# Antibody variants against an Spx/MgsR family regulator

The target is an Spx/MgsR family transcriptional regulator from Helicobacter.

Target sequence: MEAITIYGIKTCGSVQKARKYLESKNLPHEFVDWKTTPLDSSFLEWLIGEVGIEVLLNTKGATYKKLGLKERALSPAQKQQIMLEYPLLIKRPVITYKPSSTSVMQVIVGFDESRLAEVFG

Starting antibody Fv, numbered sequentially along each chain: VH: QVQLQQSGPRLVRPSQTLSLTCAISGDSITNRGYSWSWIRQSPSRGLEWLGRTLYINRWLDDYAVSVKSRITVNPDTSRNQFTLQLNSVTPEDTALYYCARVFFDGELLIHYIDYWGQGTLVTVSS VL: QSALTQPASVSGSPGQSITISCTGTSSNVGRANFVSWYQQHPDKAPKVLLYEVNERASGVSSRFSGSKSGNTASLTISGLQAEDQADYHCSSTGFFTNFVFGGGTKLTVL

Folding the sequences together gives this model.
Amino acid sequence: MEAITIYGIKTCGSVQKARKYLESKNLPHEFVDWKTTPLDSSFLEWLIGEVGIEVLLNTKGATYKKLGLKERALSPAQKQQIMLEYPLLIKRPVITYKPSSTSVMQVIVGFDESRLAEVFG
Amino acid sequence: QVQLQQSGPRLVRPSQTLSLTCAISGDSITNRGYSWSWIRQSPSRGLEWLGRTLYINRWLDDYAVSVKSRITVNPDTSRNQFTLQLNSVTPEDTALYYCARVFFDGELLIHYIDYWGQGTLVTVSS
Amino acid sequence: QSALTQPASVSGSPGQSITISCTGTSSNVGRANFVSWYQQHPDKAPKVLLYEVNERASGVSSRFSGSKSGNTASLTISGLQAEDQADYHCSSTGFFTNFVFGGGTKLTVL
Repeated sequence: MEAITIYGIKTCGSVQKARKYLESKNLPHEFVDWKTTPLDSSFLEWLIGEVGIEVLLNTKGATYKKLGLKERALSPAQKQQIMLEYPLLIKRPVITYKPSSTSVMQVIVGFDESRLAEVFG
Repeated sequence: QVQLQQSGPRLVRPSQTLSLTCAISGDSITNRGYSWSWIRQSPSRGLEWLGRTLYINRWLDDYAVSVKSRITVNPDTSRNQFTLQLNSVTPEDTALYYCARVFFDGELLIHYIDYWGQGTLVTVSS
Repeated sequence: QSALTQPASVSGSPGQSITISCTGTSSNVGRANFVSWYQQHPDKAPKVLLYEVNERASGVSSRFSGSKSGNTASLTISGLQAEDQADYHCSSTGFFTNFVFGGGTKLTVL
């Protein structure tokens, strides 16, 4: 288990829970704060390919509501662009990791303790 | 002292390309929290937003539906300027064209135009 | 037709207060606080007065204030002065990164 990175907003409760979970397992990780490190468009494309845009898009928050996105028939390309412009539209945390040094990078979206226990033990 | 200085031709023939340049002083075109827009004004349509470019690790463009098939906004970081290209113009494209800096905060959802260029009146006529 | 509706003209006397309305829809003015106001003197570029409904831009007099109720935003100018004679444009966002504008209101100070 290596190259663990948590992405999100530092003050987000689900992000804090995920970090505490990894710390409790003595698993070192890096944290990338989207408020100070803007999201890379190629990374977002990769995420969408791995989990699907429906999994990744945060439809429950104030930003989605204030932008009126439920009333708009956005294309997948438009959704991708707005997620780059409004990082709060992306579900948090996003956790990337390699099961071994030769493994491809894997991703978990959101805080799910049973999923984290399955992957990180 | 942010200043936006416009240049470009004032007369363009129908079917040709309208091309305008906006030079930025007192700020960088890659400055976080700002996007760079073109807006036009005519007596019949008033103010009309045309499109913009925005730097977030890469250049992101967005264009008004009415001109989307004909417009390009191009940043030039080495000259600290951005251009408007509007293809296949008709007399309906006759207007006073402005470039503008837009304050943008995607987390606070704040979005407004804080500086405007001086304006360039472009006439489309044969 | 402009996306936002403003009266074509308003007038007032020095020292009085006037209000300029800007009516949109639940998809723009009524959606969130994406409302800004721009002042434009003859032969000049517009300049920002207010953003976020009622936040004054740097250097703008407290005589300018804004409000919103439902789908209608308002600009109020108190203590009218001769230099307030100008065109006033409201704007909102019709789609997150773009602007929609009202038709403009010509203010005459008599």

All structures and outcomes here are predicted by a model, and none has been measured.

## 1. Heavy-chain Asn57Ser

In the starting design, our first reference, heavy-chain Asn57 in CDR-H2 hydrogen-bonds to the backbone of target Pro38. With serine, computed binding goes up sharply, and this variant becomes the reference.

Ser57 rests against target Asp40 and hydrogen-bonds to the backbone of target Ser41. The shorter polar side chain probably fits this stretch of backbone more comfortably.

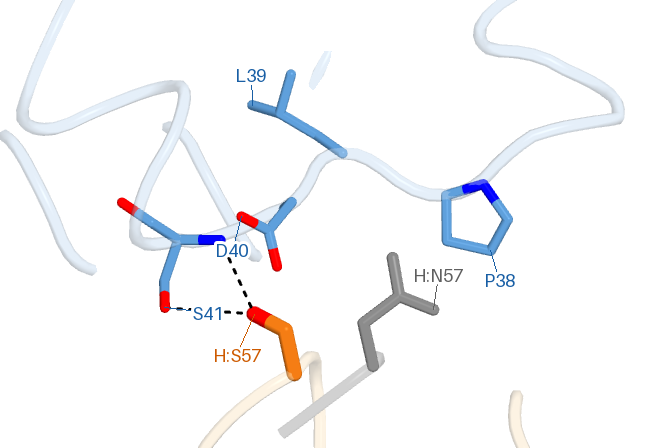
Heavy-chain Asn57Ser, with the old side chain in gray, the new one in orange and target Pro38, Leu39, Asp40 and Ser41 in blue. Only one of the repeated predictions is pictured each time, with dashes for its possible hydrogen bonds; some don't hold up in repeat predictions, and the text doesn't count them.

## 2. Heavy-chain Arg58Ile

The neighboring heavy-chain Arg58 lies against target Ser41. Isoleucine makes the antibody far less likely to bind, by the model, so arginine stays.

Ile58 still touches target Ser41, but heavy-chain Phe104 loses contact with target Tyr86. A branched, nonpolar side chain may suit this polar spot poorly and shift the wider interface.

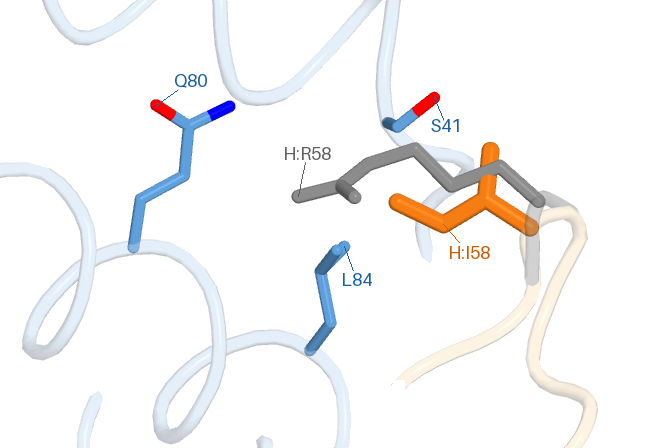
Heavy-chain Arg58Ile with target Ser41, Gln80 and Leu84.

## 3. Light-chain Phe95Val

Light-chain Phe95, in CDR-L3, touches target Leu69, Arg72 and Leu74. Valine leaves computed binding about the same and is not kept.

Val95 reaches only target Arg72, while light-chain Phe34 gains contact with target Leu67. Either the ring's extra contacts add little or the gain offsets their loss.

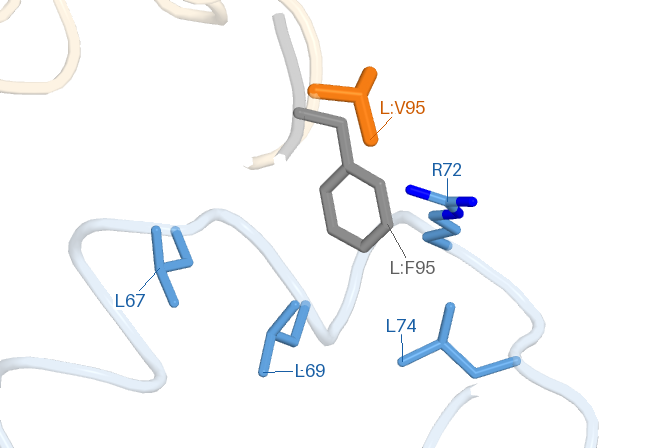
Light-chain Phe95Val with target Leu69, Arg72 and Leu74.

## 4. Heavy-chain Glu107Asp

In CDR-H3, heavy-chain Glu107 sits against target Lys35 and Leu88. The predicted effect of shortening it to aspartate is neutral, and the reference stands.

Asp107 keeps target Leu88 but gives up Lys35, suggesting that the latter contact is dispensable.

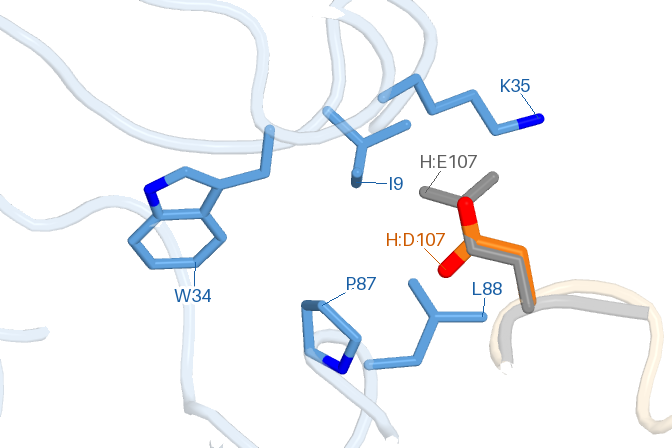
Heavy-chain Glu107Asp with target Lys35, Pro87 and Leu88.

## 5. Heavy-chain Glu107Pro

Proline now replaces the same glutamate, removing the charge beside target Lys35 and Leu88. Computed binding hardly moves, and glutamate remains.

Pro107 touches target Lys35 and Pro87, and heavy-chain Leu109 picks up target Leu67. A negative charge appears unnecessary here.

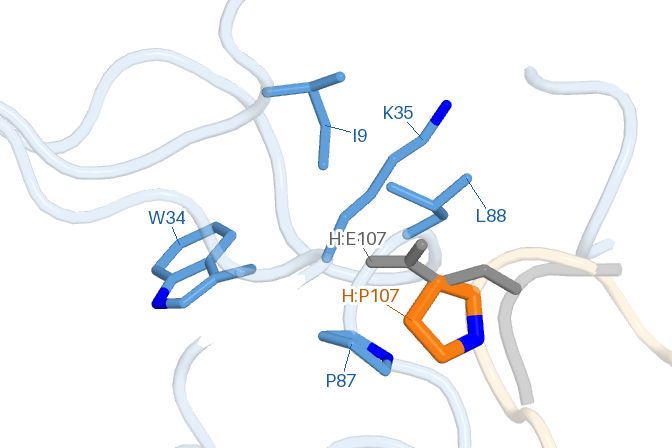
Heavy-chain Glu107Pro with target Lys35, Pro87 and Leu88.

## 6. Light-chain Arg31Gly

Light-chain Arg31, in CDR-L1, lies along target Lys66, Leu67 and Gly68 and hydrogen-bonds to the Lys66 backbone. The predicted effect of glycine is strongly negative, so the reference holds.

The model can no longer place the antibody reliably. Arginine probably anchors this end of a target helix, whereas glycine offers no side chain and may loosen the antibody loop.

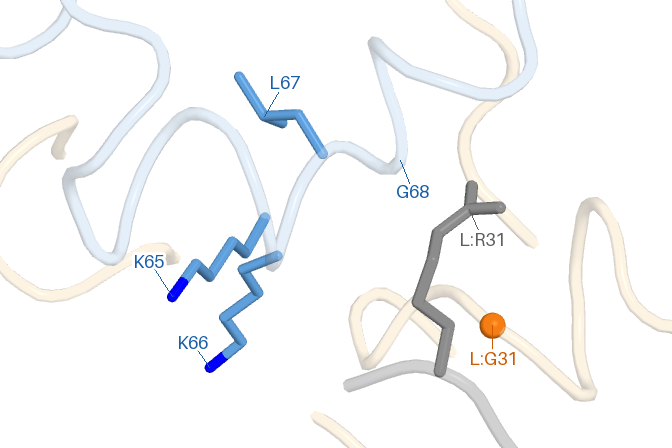
Light-chain Arg31Gly with target Lys66, Leu67 and Gly68.

## 7. Heavy-chain Arg52Asn

Heavy-chain Arg52, in CDR-H2, forms a salt bridge with target Glu85. With asparagine, computed binding goes down steeply, and the substitution is dropped.

No dependable bound structure emerges. Short, neutral asparagine cannot replace the charge pair, which likely explains the loss.

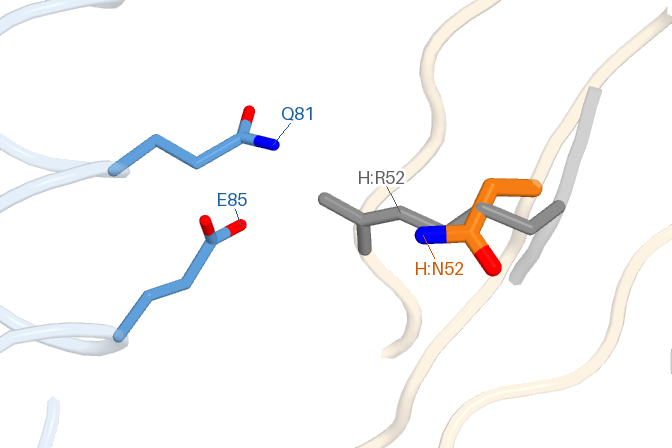
Heavy-chain Arg52Asn, laid onto the reference's pose, with target Gln81 and Glu85.

## 8. Heavy-chain Phe104Tyr

The ring of heavy-chain Phe104, in CDR-H3, rests on target Glu85 and Tyr86. The tyrosine variant is about as likely to bind, by the model, and is not adopted.

Tyr104 only grazes target Glu85, and heavy-chain Leu60 loses contact with that residue. Heavy-chain Arg58 gains a hydrogen bond to target Ser41, perhaps balancing these losses.

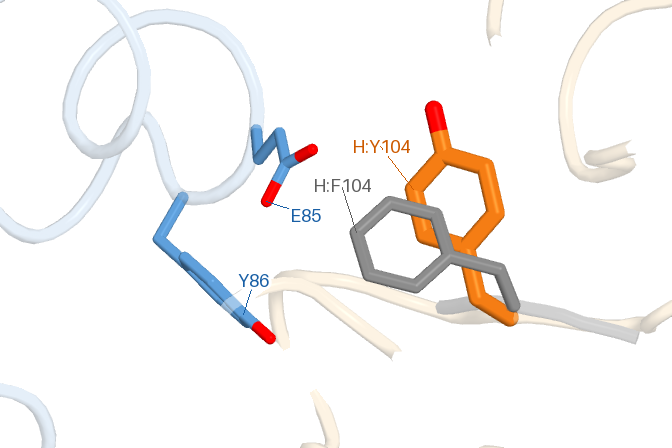
Heavy-chain Phe104Tyr with target Glu85 and Tyr86.

## 9. Heavy-chain Leu109Thr

Heavy-chain Leu109, also in CDR-H3, nestles among target Thr63, Lys66 and Tyr86. Threonine has a large negative predicted effect, so leucine stays.

The variant's placement is too uncertain to read contacts from. Smaller and more polar, threonine probably cannot cover the target's tyrosine ring and lysine carbons as leucine does.

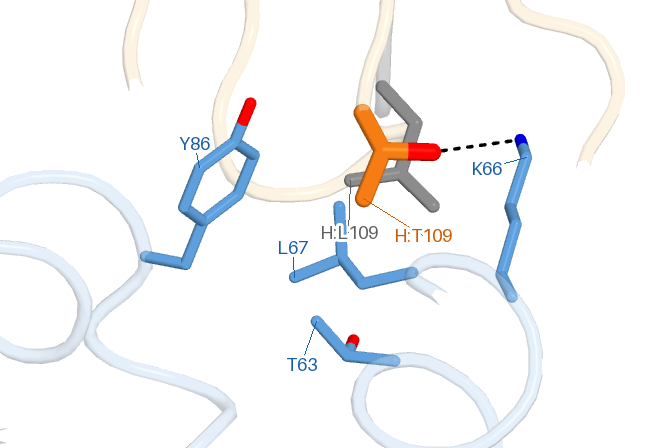
Heavy-chain Leu109Thr with target Thr63, Lys66, Leu67 and Tyr86.

## 10. Heavy-chain Leu109Phe

This substitution puts an aromatic ring where leucine meets target Thr63, Lys66 and Tyr86. Computed binding falls a long way, and the reference is unchanged.

Phe109 keeps target Thr63 and Lys66 but loses Tyr86, while heavy-chain Phe104 comes away from target Glu85 and Tyr86. Together with the threonine result, this suggests that size and shape matter as well as hydrophobicity.

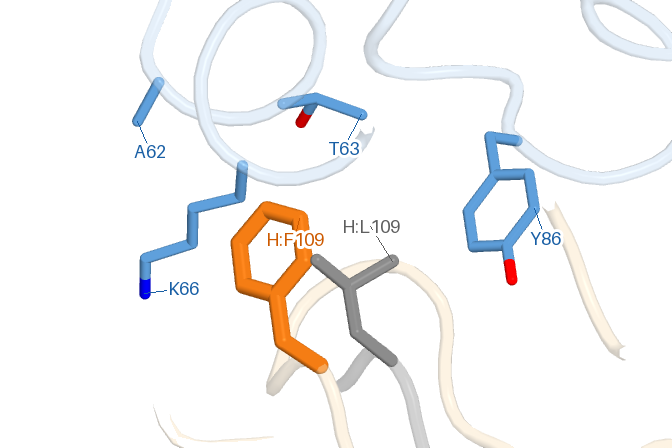
Heavy-chain Leu109Phe with target Ala62, Thr63, Lys66 and Tyr86.

## 11. Heavy-chain Phe104Arg

Arginine replaces the ring lying against target Glu85 and Tyr86. By the model, the variant is more likely to bind, and it becomes the reference, carrying Ser57 along.

Arg104 hydrogen-bonds to the backbone of target Glu85. Elsewhere, heavy-chain Arg58 gains contact with target Leu84, and heavy-chain Ile56 loses target Glu85. The benefit plausibly comes from the new bond and from positive charge near an acidic residue.

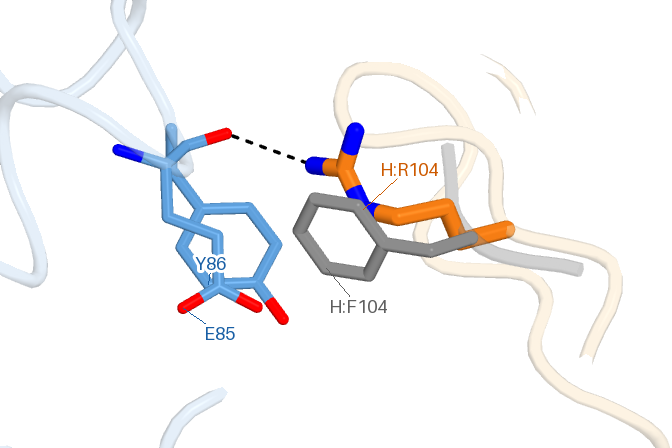
Heavy-chain Phe104Arg with target Glu85 and Tyr86.

## 12. Light-chain Phe95Val

This substitution returns in the new reference, where light-chain Phe95 touches only target Arg72. Its predicted effect is again neutral, and phenylalanine remains.

Val95 makes the same contact, so the ring seems optional. Heavy-chain Arg58 loses target Leu84 at no evident cost.

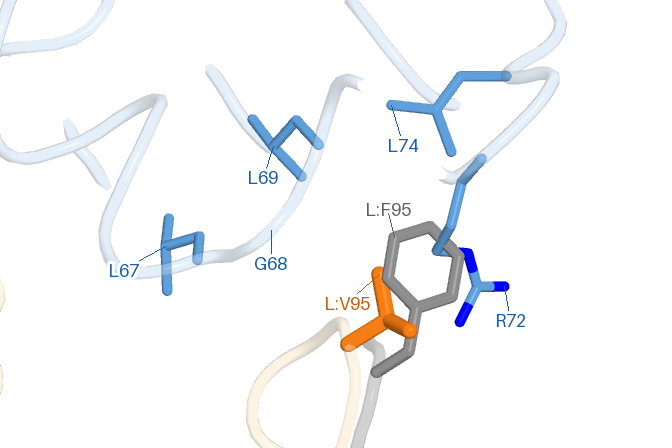
Light-chain Phe95Val with target Leu67, Leu69, Arg72 and Leu74.

## 13. Heavy-chain Arg104Glu

Glutamate reverses the charge of heavy-chain Arg104, which bonds to the backbone of target Glu85. The antibody becomes much less likely to bind, by the model, and arginine is retained.

The prediction settles on no trustworthy complex. Glutamate cannot donate the hydrogen bond and probably repels target Glu85.

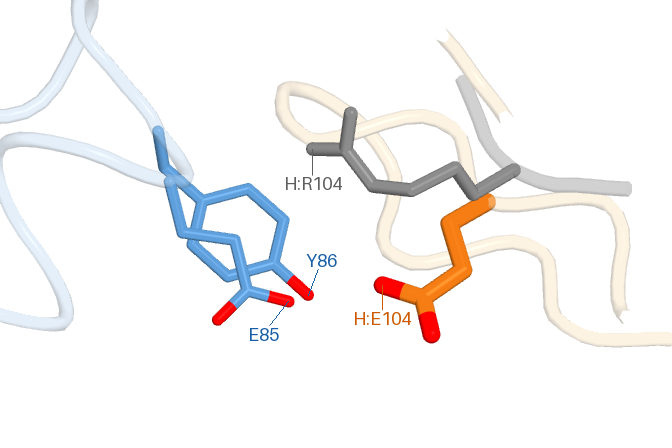
Heavy-chain Arg104Glu, laid onto the reference's pose, with target Glu85 and Tyr86.

## 14. Heavy-chain Arg104Lys

Lysine keeps the positive charge but changes the group that meets the backbone of target Glu85. Computed binding goes down, so the reference stands.

Lys104 forms a salt bridge with target Glu85 in place of the backbone bond. Charge alone thus seems insufficient, and arginine's longer reach and flat guanidinium group may supply the rest.

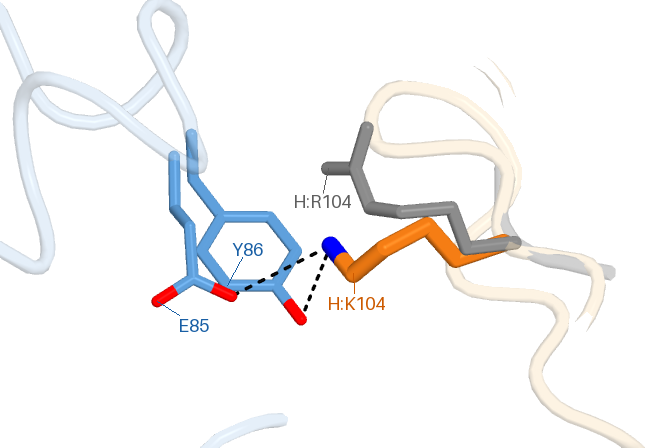
Heavy-chain Arg104Lys with target Glu85 and Tyr86.

## 15. Heavy-chain Gly106Thr

Heavy-chain Gly106, in CDR-H3, only brushes target Glu85 and Tyr86. The predicted effect of threonine is positive, and it joins Ser57 and Arg104 in the reference.

Thr106 sits against target Tyr86, probably filling space that glycine leaves open. The gain comes despite lost packing between heavy-chain Arg58 and target Leu84, and between light-chain Arg31 and target Lys66.

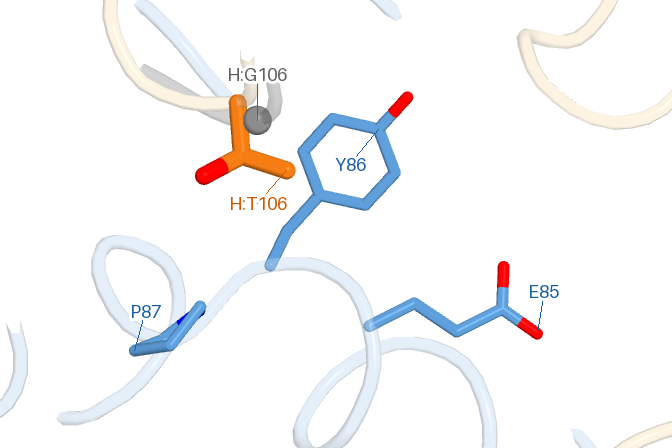
Heavy-chain Gly106Thr with target Glu85, Tyr86 and Pro87.

## 16. Light-chain Gly94Val

Light-chain Gly94, in CDR-L3, makes glancing contact with target Leu67. Computed binding stays level with valine, which is not carried forward.

Val94 finds no lasting partner, so its bulk seems to go unused. Light-chain Arg31 trades its backbone bond to target Lys66 for packing there and a salt bridge with target Glu71.

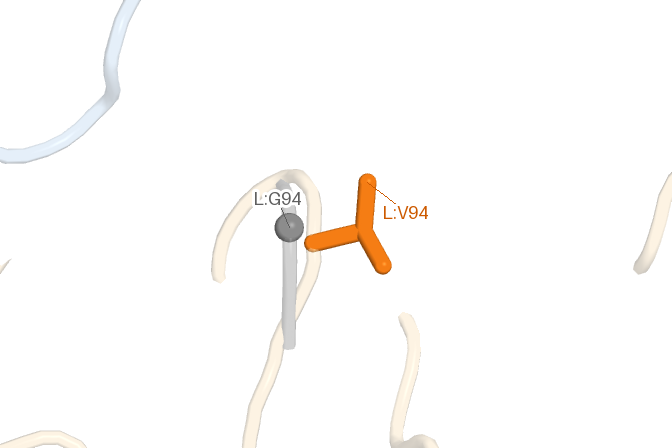
Light-chain Gly94Val, with no target residue near enough to draw.

## 17. Light-chain Thr93Phe

Light-chain Thr93, in the same loop, has no consistent contact with the target. Phenylalanine makes little predicted difference, and threonine stays.

Phe93 just reaches target Tyr86, and heavy-chain Arg58 gains a hydrogen bond to target Ser41. Light-chain Phe95 and Phe96 lose target Arg72 and Ile82, respectively, so the changes may cancel.

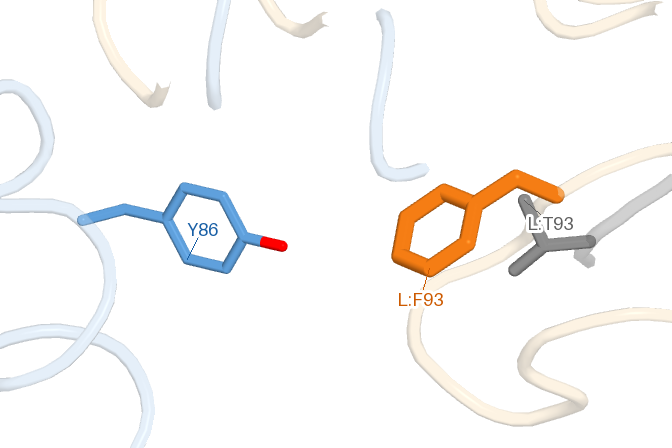
Light-chain Thr93Phe with target Tyr86.

## The resulting design and what the target favors

The best design overall is variant 15, carrying heavy-chain Asn57Ser, Phe104Arg and Gly106Thr. By the model, it is far more likely to bind than the start, and its interface is confidently predicted.

Final sequence: VH: QVQLQQSGPRLVRPSQTLSLTCAISGDSITNRGYSWSWIRQSPSRGLEWLGRTLYISRWLDDYAVSVKSRITVNPDTSRNQFTLQLNSVTPEDTALYYCARVFRDTELLIHYIDYWGQGTLVTVSS VL: QSALTQPASVSGSPGQSITISCTGTSSNVGRANFVSWYQQHPDKAPKVLLYEVNERASGVSSRFSGSKSGNTASLTISGLQAEDQADYHCSSTGFFTNFVFGGGTKLTVL

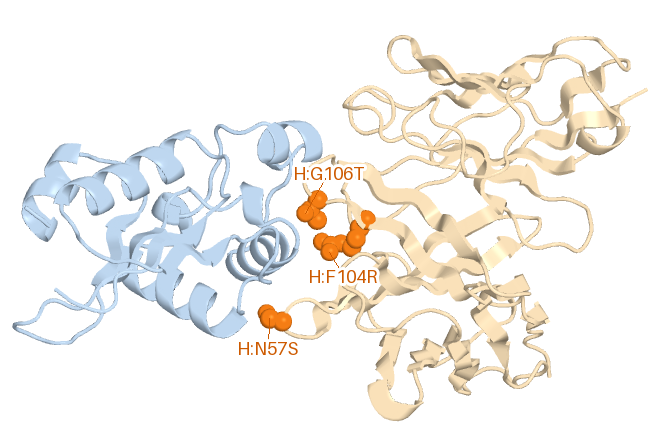
The final complex, with the target in pale blue, the antibody in pale orange and the side chains that differ from the start as orange spheres.

The predictions favor an interface centered on target Glu85 and Tyr86. At Glu85, they favor arginines at heavy-chain 52 and 104, one for the side chain and one for the backbone. At Tyr86, they favor leucine at heavy-chain 109 and threonine over glycine at heavy-chain 106. Heavy-chain His111 and light-chain Phe96 also meet this tyrosine, though no variant tests them.

Farther out, the model prefers a small serine at heavy-chain 57, bonding to the backbone of target Leu39 and Ser41. It also prefers arginine at heavy-chain 58, beside target Ser41, and at light-chain 31, by the backbone of target Lys66. Heavy-chain 107 and light-chain 93 to 95 tolerate the substitutions tried without benefiting.

The predictions argue against replacing these four arginines, placing an acidic side chain at heavy-chain 104, or swapping heavy-chain Leu109 for a smaller polar residue or a bulkier ring.